A nanobody against an Atopobiaceae M48 metallopeptidase

The starting design is a 117-residue nanobody that lies along a helix of its target, an M48 family metallopeptidase from Atopobiaceae, with its CDR3 loop reaching a neighboring strand. All structures and effects described here are computed predictions about the interface, and none has been measured.

Target sequence: MAGSSRCPGAPPPDEVYRAEVARRLPEVAARMERAVGARASGWQLRAMSTRWGSCTPGTGRIRINVRLAAYPPACLDYVVAHELTHLLEPGHGERFHVLLARAYPDERAIRALLRRPPHDVAATDSFPAGNTHETAAG

Starting nanobody: QVQLQESGGGLVQAGGSLRLSCAASGSTLSLYSMGWYRQAPGKQRELVAVIFKGRTYYADSVKGRFTISRDNAKNTVYLQMDSLRPEDTAVYYCNAHNDLNILRQYWGQGTQVTVSS

Here is the predicted structure of the unmutated complex.
């Protein structure tokens, strides 16, 4: 058992991931709503197979994938900021990226992490210091 | 809105047992995901157990020793803790959140569990 970053058991169930994202989300959502300048009408957690999040602009509801708990903390920050930005701009053109950069200026590294399986990236905990949730609000 | 009150903590010798209770008022717990978390001094709060829609899940460190359960008639969630060890010493917190709006989360004030060797 010892000596490998991979445990021989199964990955945590989605319900464990759900509990972990639920614990973090109130702070992340509040911080990113301020940074983006948009406020969601409600937040839900879902296990999603093809998306990290979604936004229904007509109602203002945002859904966040529970499996983000298996990724470095900055990945949740990014996805929350990304979905909040859809409240202001539904597409992914230039205006979307300008608005997103208010909250998350350098998305390239995070997007690369999110394309990889979580097992390969779980040990990556260093990301640019700043006003992340790990360094406290400020 | 929802208020959570933990009870049942205390001092116990290693190998002993405790049962924590989390009573809710203001809403029906059966609609909520409920969890127990713990925080030892100088450490981050960590998940212990979760119950949601009849499904239960445990942290590896407590699996087989702790049991979460729900009594909807009493609007109460329990954590039965058996075979306690000194490393289980922590403040234990009950948490509830609604699936439809996750930002509305409720926490109890915590109950201290101390396991002496």
């Amino acid at each position: 058992m010892a000596g490998s970053s991979r445990c021989p058991g199964a990955p945590p169930p989605d319900e464990v991931y759900r509990a972990e994202v639920a614990r973090r989300l109130p702070e992340v959502a509040a911080r990113m709503e301020r940074a983006v300048g948009a406020r969601a009408s409600g937040w839900q957690l879902r296990a999603m197979s093809t998306r990290w999040g979604s936004c229904t602009p007509g109602t203002g509801r945002i859904r966040i994938n529970v499996r983000l708990a298996a990724y470095p903390p900055a990945c949740l920050d990014y996805v929350v900021a990304h979905e909040l930005t859809h409240l202001l701009e539904p597409g992914h053109g230039e205006r979307f990226h300008v608005l997103l950069a208010r909250a998350y200026p350098d998305e390239r590294a995070i997007r690369a992490l999110l394309r990889r399986p979580p097992h390969d990236v779980a040990a990556t905990d260093s990301f640019p210091a700043g006003n992340t949730h790990e360094t406290a609000a400020g | 809105q929802v208020q959570l009150q933990e009870s049942g903590g205390g001092l116990v010798q290693a190998g002993g047992s405790l049962r924590l209770s989390c009573a809710a008022s203001g809403s029906t717990l059966s609609l909520y995901s409920m969890g127990w978390y713990r925080q030892a001094p100088g450490k981050q709060r960590e998940l212990v157990a979760v119950i949601f829609k009849g499904r239960t899940y445990y942290a590896d460190s407590v699996k087989g020793r702790f049991t979460i359960s729900r009594d909807n008639a009493k609007n109460t969630v329990y954590l039965q803790m058996d075979s306690l060890r000194p490393e289980d010493t922590a403040v234990y917190y009950c948490n509830a959140h609604n699936d439809l709006n996750i930002l509305r989360q409720y926490w109890g004030q915590g109950t201290q569990v101390t396991v002496s060797s």

Residues are numbered sequentially along each chain, without an antibody numbering scheme. The nanobody's CDR2 meets the target helix around Glu15 and Arg18, while its framework residues Tyr37 and Leu47 cover the target's Val16, Ala19 and Arg23. CDR3 rests on a largely nonpolar patch formed by the target's Ala22, Leu25, Pro26, Ala29, Trp43 and Leu45. Each mutant is made from, and compared with, the working design, meaning the best so far. Replacements are always in the nanobody.

The first mutant has isoleucine in place of Tyr57 and aspartate in place of Gln105. Tyr57 packs against the target's Pro13 and Glu15 and hydrogen bonds to the latter; Gln105 hydrogen bonds to the backbone of target Ala22 and rests on Pro26. The pair is predicted to weaken binding greatly, and no reliable pose emerges. Neither new side chain normally donates a hydrogen bond, which may contribute.

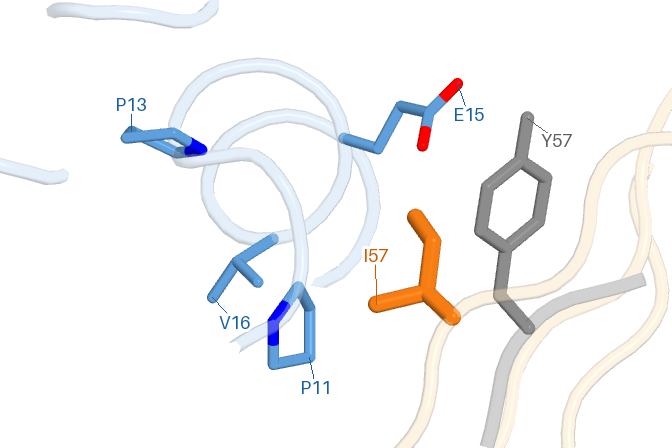
Isoleucine in place of Tyr57 near target Pro13, Glu15 and Val16, with the old side chain gray, the new one orange and target residues blue. Each close-up shows one of several predicted models, with close polar atoms joined by dashes; only those that persist from model to model count as bonds in the text.

Next come proline in place of Ser33, which grazes the target's Arg18, and asparagine in place of Asp99, which forms salt bridges with target Arg18 and Arg46. The calculation strongly disfavors this mutant and cannot place it with confidence. Asparagine keeps aspartate's shape but loses the charge, while proline could distort CDR1, so either may be responsible.

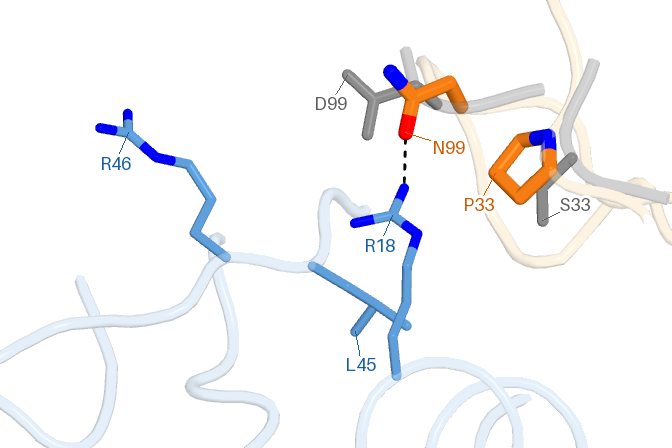
Proline in place of Ser33 and asparagine in place of Asp99, with target Arg18, Leu45 and Arg46.

Alanine in place of the salt-bridging Asp99 is then paired with isoleucine in place of Leu103, which packs on the target's Leu25, Pro26, Ala29 and Trp43. Binding is predicted to be much weaker, with no dependable pose. Besides the lost charge, isoleucine branches closer to the backbone than leucine and may fit the patch poorly.

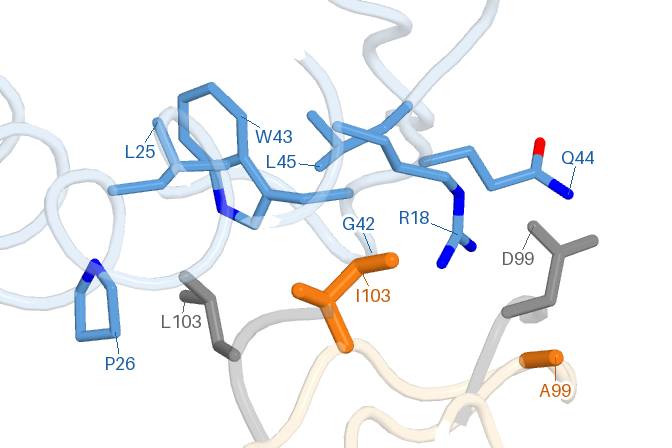
Alanine in place of Asp99 and isoleucine in place of Leu103, laid onto the earlier pose near target Arg18, Leu25 and Trp43.

Another mutant puts glycine in place of Asn101, which only brushes the target's Gly42 and Trp43, and arginine in place of Gln105, the partner of target Ala22 and Pro26. It is heavily disfavored, and its position on the target is uncertain. Glycine may loosen the loop, and arginine would bring positive charge toward an arginine-rich helix.

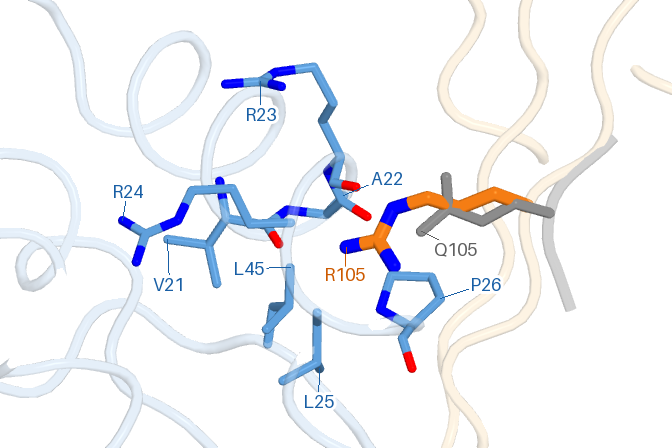
Arginine in place of Gln105, laid onto the earlier pose beside target Ala22, Arg23 and Pro26.

Tyrosine in place of Arg55 and serine in place of Asp99 alter two charged residues, the first paired with target Glu15 and the second with target Arg18 and Arg46. The prediction is a large weakening of binding, again without a trustworthy pose. All three mutants that neutralize Asp99 fare badly, suggesting that the starting pose relies on its charge, though each carries a second replacement.

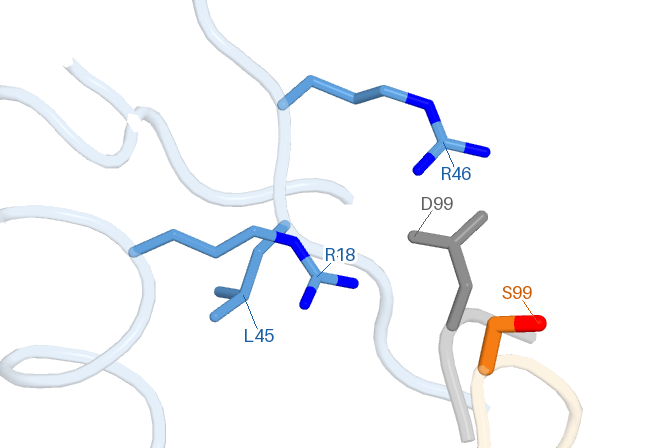
Serine in place of Asp99, laid onto the earlier pose near target Arg18 and Arg46.

The next mutant has alanine in place of Leu103, on the target's nonpolar patch, and isoleucine in place of Gln105, beside target Ala22 and Pro26. The calculation disfavors it by a wide margin and settles on no clear pose. Alanine probably covers too little of the patch, and isoleucine cannot supply glutamine's hydrogen bond.

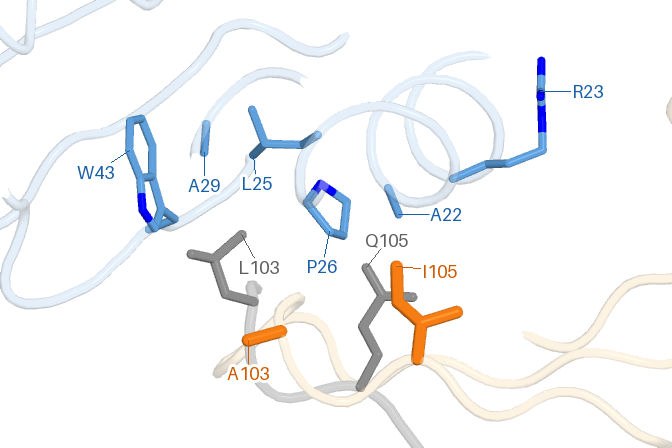
Alanine in place of Leu103 and isoleucine in place of Gln105, with target Ala22, Leu25, Pro26 and Trp43.

In CDR2, tyrosine in place of Phe52, which lies against target Arg18, accompanies lysine in place of Tyr57, which contacts target Pro13 and Glu15. This combination is predicted to weaken binding. Lysine might seem a natural partner for Glu15, but no pose is firm enough to show a pairing or explain the loss.

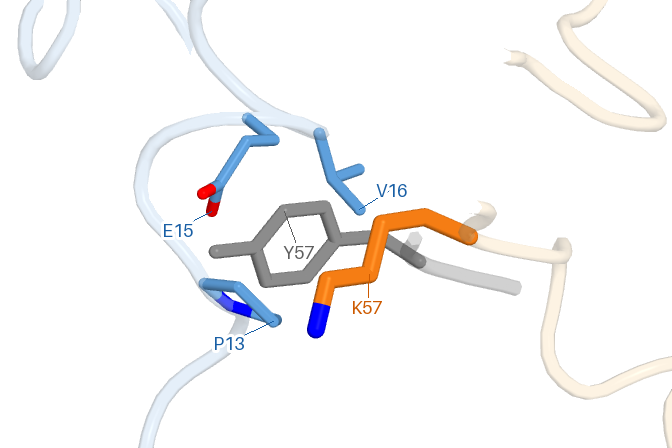
Lysine in place of Tyr57, with target Pro13, Glu15 and Val16.

Asparagine in place of Tyr57, the neighbor of target Pro13 and Glu15, now comes with proline in place of Ile102. That isoleucine packs on the target's Ala22, Leu25, Trp43 and Leu45, and shares a backbone hydrogen bond with Trp43. The mutant is predicted to strengthen binding and becomes the working design. Asn57 touches target Val16, and Pro102 sits against target Leu25, Trp43, Gln44 and Leu45. The backbone bond to Trp43 is gone, as are hydrogen bonds from the nanobody's His97 and Leu100 to target Arg18 and Arg61, respectively. Proline may compensate by stiffening CDR3 in a shape that suits the patch, although its contribution cannot be separated from asparagine's.

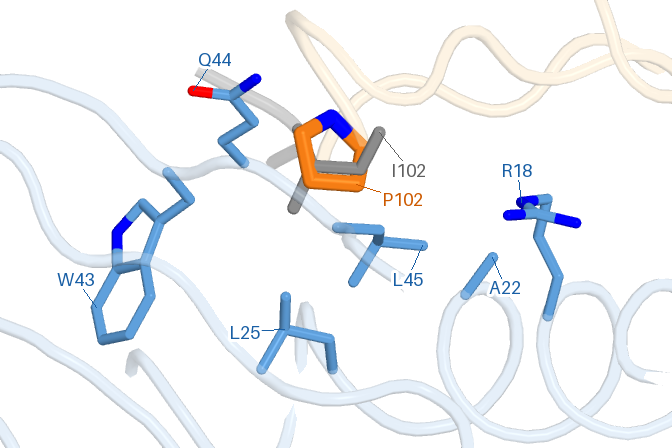
Proline in place of Ile102, with target Leu25, Trp43, Gln44 and Leu45.

On this background, valine goes in place of Ser33, which barely reaches target Arg18, and arginine in place of Phe52, which packs on that same residue. The calculation favors the pair, and both are carried forward. Val33 has no steady target contact. Arg52 packs on target Glu15 and Arg18 and forms a salt bridge with Glu15, while the nanobody's Arg55 loses its own. Framework contacts with target Ala19 and Arg23 are also restored. The new charge pairing plausibly outweighs repulsion from nearby Arg18.

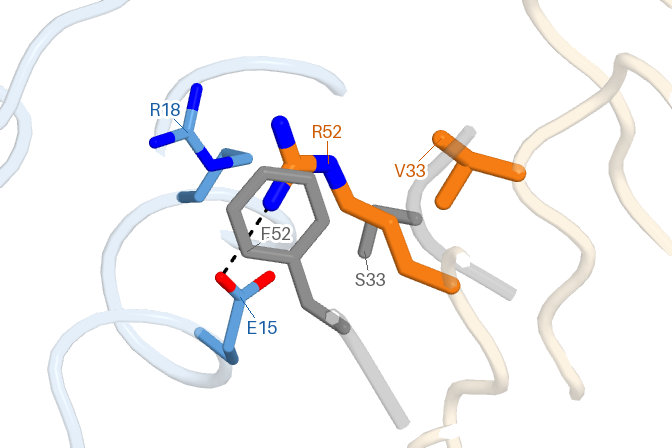
Arginine in place of Phe52 and valine in place of Ser33, with target Glu15 and Arg18.

The following mutant has tyrosine in place of His97, which rests on target Ala22, and serine in place of Leu100, which skims target Trp43. Binding is predicted to strengthen, so this becomes the working design. Both new residues touch what their predecessors did, and Arg52 loses its packing on target Glu15 but keeps the salt bridge. The contacts do not explain the gain.

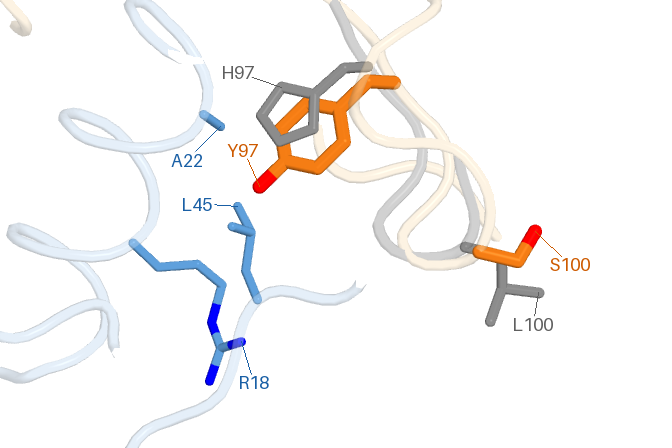
Tyrosine in place of His97 and serine in place of Leu100, with target Arg18, Ala22 and Leu45.

Arginine in place of Lys53 and aspartate in place of Asn101 change two residues with no steady hold on the target. Predicted binding is about the same, and the working design stays. Neither new side chain gains a lasting contact, which probably explains why even an added charge matters little.

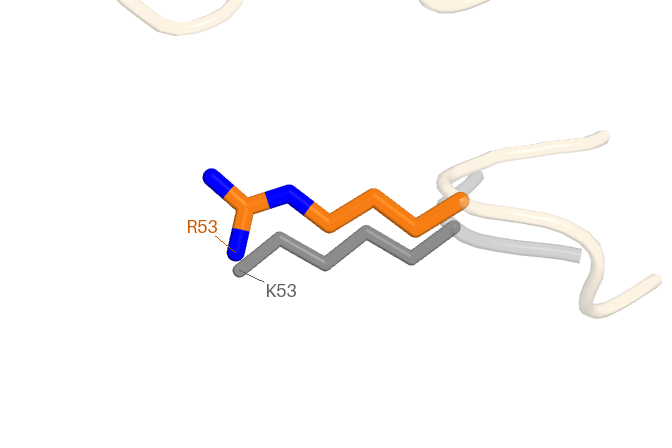
Arginine in place of Lys53, with no target residue close enough to draw.

Next, tyrosine goes in place of Arg52, which pairs with target Glu15 and packs on Arg18, and histidine in place of Ser100, which lightly touches target Trp43. The calculation strongly disfavors the result. Tyr52 hardly reaches Glu15, His100 hydrogen bonds to target Gln44, and the pose shifts, costing the nanobody's Tyr37 its contacts with target Ala19 and Arg23. The nanobody's Arg55 and Asp99 regain their original salt bridges, but these apparently cannot make up for the lost seating on the helix.

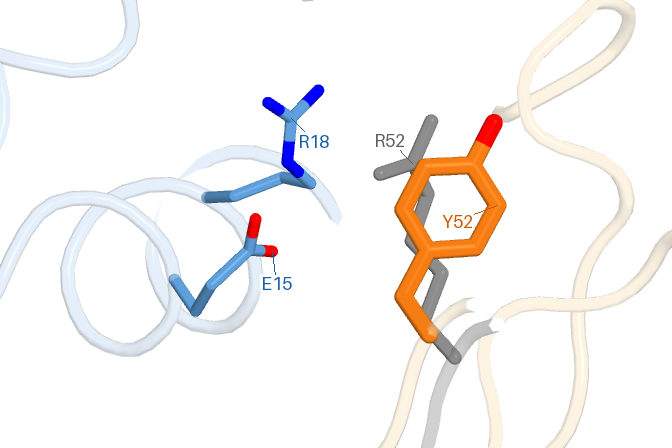
Tyrosine in place of Arg52, with target Glu15 and Arg18.

Glycine in place of Leu31 is combined with arginine in place of Lys53, neither position having a steady target contact. The calculation is essentially indifferent, and neither is kept. Both still lie off the interface, and the nanobody's Val50 loses its contact with target Ala19 at no evident cost.

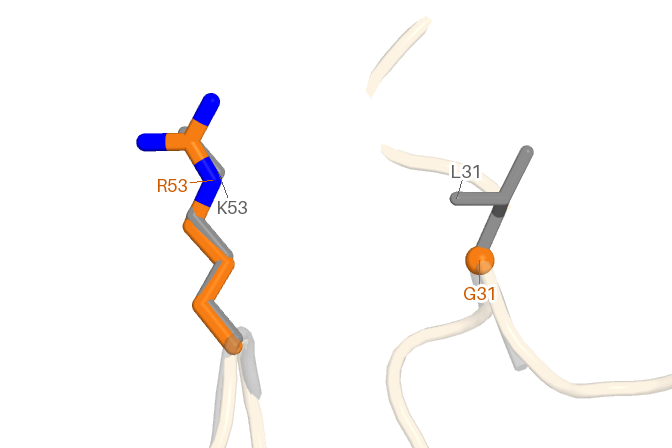
Glycine in place of Leu31 and arginine in place of Lys53, with no target residue near enough to draw.

Two starting residues then return: phenylalanine in place of Arg52, the partner of target Glu15, and isoleucine in place of Pro102, which sits on target Leu25, Trp43 and Leu45. Together they are predicted to weaken binding sharply. Phe52 makes no steady contact, and Ile102 touches target Ala22, Gln44 and Leu45 but misses Leu25 and Trp43. Both the lost salt bridge and the altered packing may count.

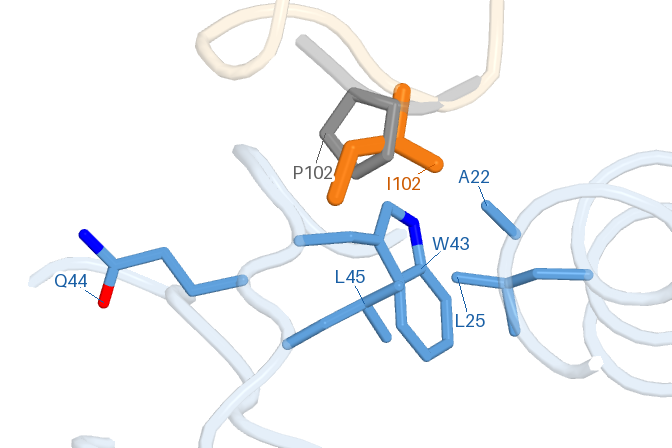
Isoleucine in place of Pro102, with target Ala22, Leu25, Trp43, Gln44 and Leu45.

Another mutant has glutamate in place of Asp99, which by now only grazes target Arg18 and Trp43, and aspartate in place of Asn101, which has no steady contact. Predicted binding hardly changes, so the working design stands. Glu99 is just as peripheral, and Asp101 finds no partner. Position 99 seems less involved than at the start, though this replacement preserves its charge and so does not test the need for it.

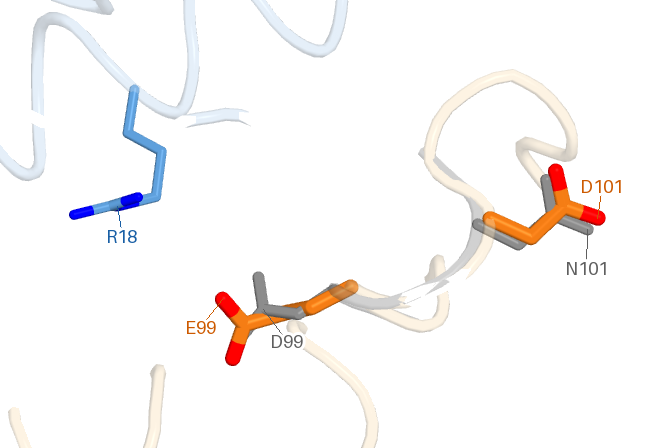
Glutamate in place of Asp99 and aspartate in place of Asn101, with target Arg18.

Phenylalanine in place of Arg52, beside target Glu15 and Arg18, is also tried with asparagine in place of Tyr97, which covers target Ala22. This mutant is strongly disfavored. The pose shifts, Phe52 has no steady contact, and Asn97 trades packing on Ala22 for a hydrogen bond to Arg18. All three mutants that remove Arg52 are predicted to bind far more weakly, which points to its salt bridge, although none changes it alone.

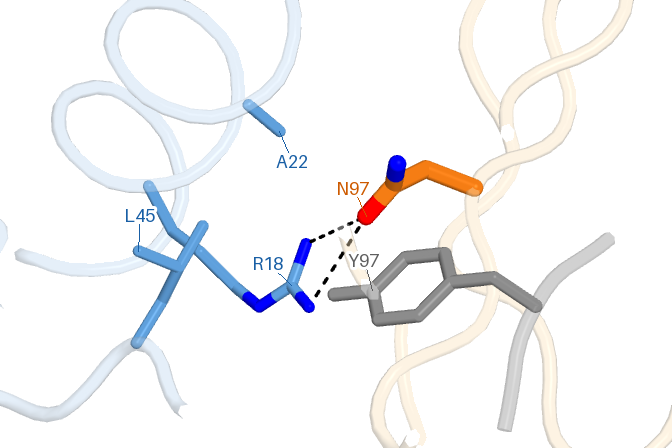
Asparagine in place of Tyr97, with target Arg18, Ala22 and Leu45.

Asparagine in place of Pro102 and valine in place of Leu103 change adjacent residues that together cover target Leu25, Ala29, Trp43 and Leu45. A large loss of binding is predicted, and no credible pose remains. A polar side chain next to a shortened one probably matches this greasy surface poorly.

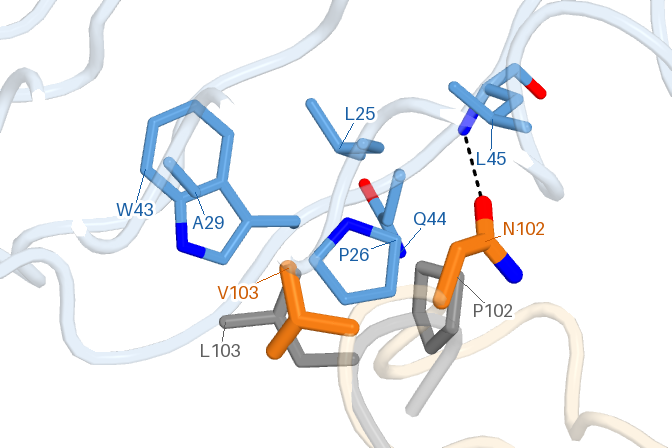
Asparagine in place of Pro102 and valine in place of Leu103, with target Leu25, Ala29, Trp43 and Leu45.

The best design overall carries Val33, Arg52, Asn57, Tyr97, Ser100 and Pro102. The calculation favors it greatly over the start and models its interface with confidence.

Final nanobody: QVQLQESGGGLVQAGGSLRLSCAASGSTLSLYVMGWYRQAPGKQRELVAVIRKGRTNYADSVKGRFTISRDNAKNTVYLQMDSLRPEDTAVYYCNAYNDSNPLRQYWGQGTQVTVSS

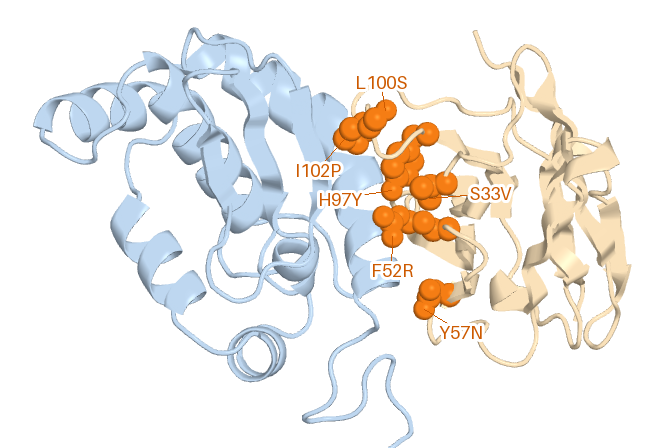
The whole final complex, with the target pale blue, the nanobody pale orange and side chains that differ from the start as orange spheres.

For this target, the predictions favor a binder that pairs with Glu15 at one end of the helix and covers the nonpolar patch at the other, although the paired replacements leave individual credit uncertain. On the nanobody, that means arginine at 52 for the salt bridge, with asparagine at 57 resting on the same glutamate. In CDR3 it means proline at 102 and leucine at 103 against target Leu25 and Trp43, tyrosine at 97 over target Ala22, and glutamine at 105 to donate a hydrogen bond to that alanine's backbone. The nanobody's Tyr37, Leu47, Val50 and Trp107, never varied here, complete the modelled seat along target Val16, Ala19, Glu20 and Arg23.

The predictions argue against returning to an aromatic residue at 52, putting isoleucine or asparagine in place of Pro102, shortening or rebranching Leu103, and replacing Gln105. Neutralizing Asp99 is disfavored in the starting design and untested afterward. Positions 31, 53 and 101 appear tolerant in the final design. Extra polar contacts are not enough on their own, since mutants that gain them while shifting along the target are disfavored.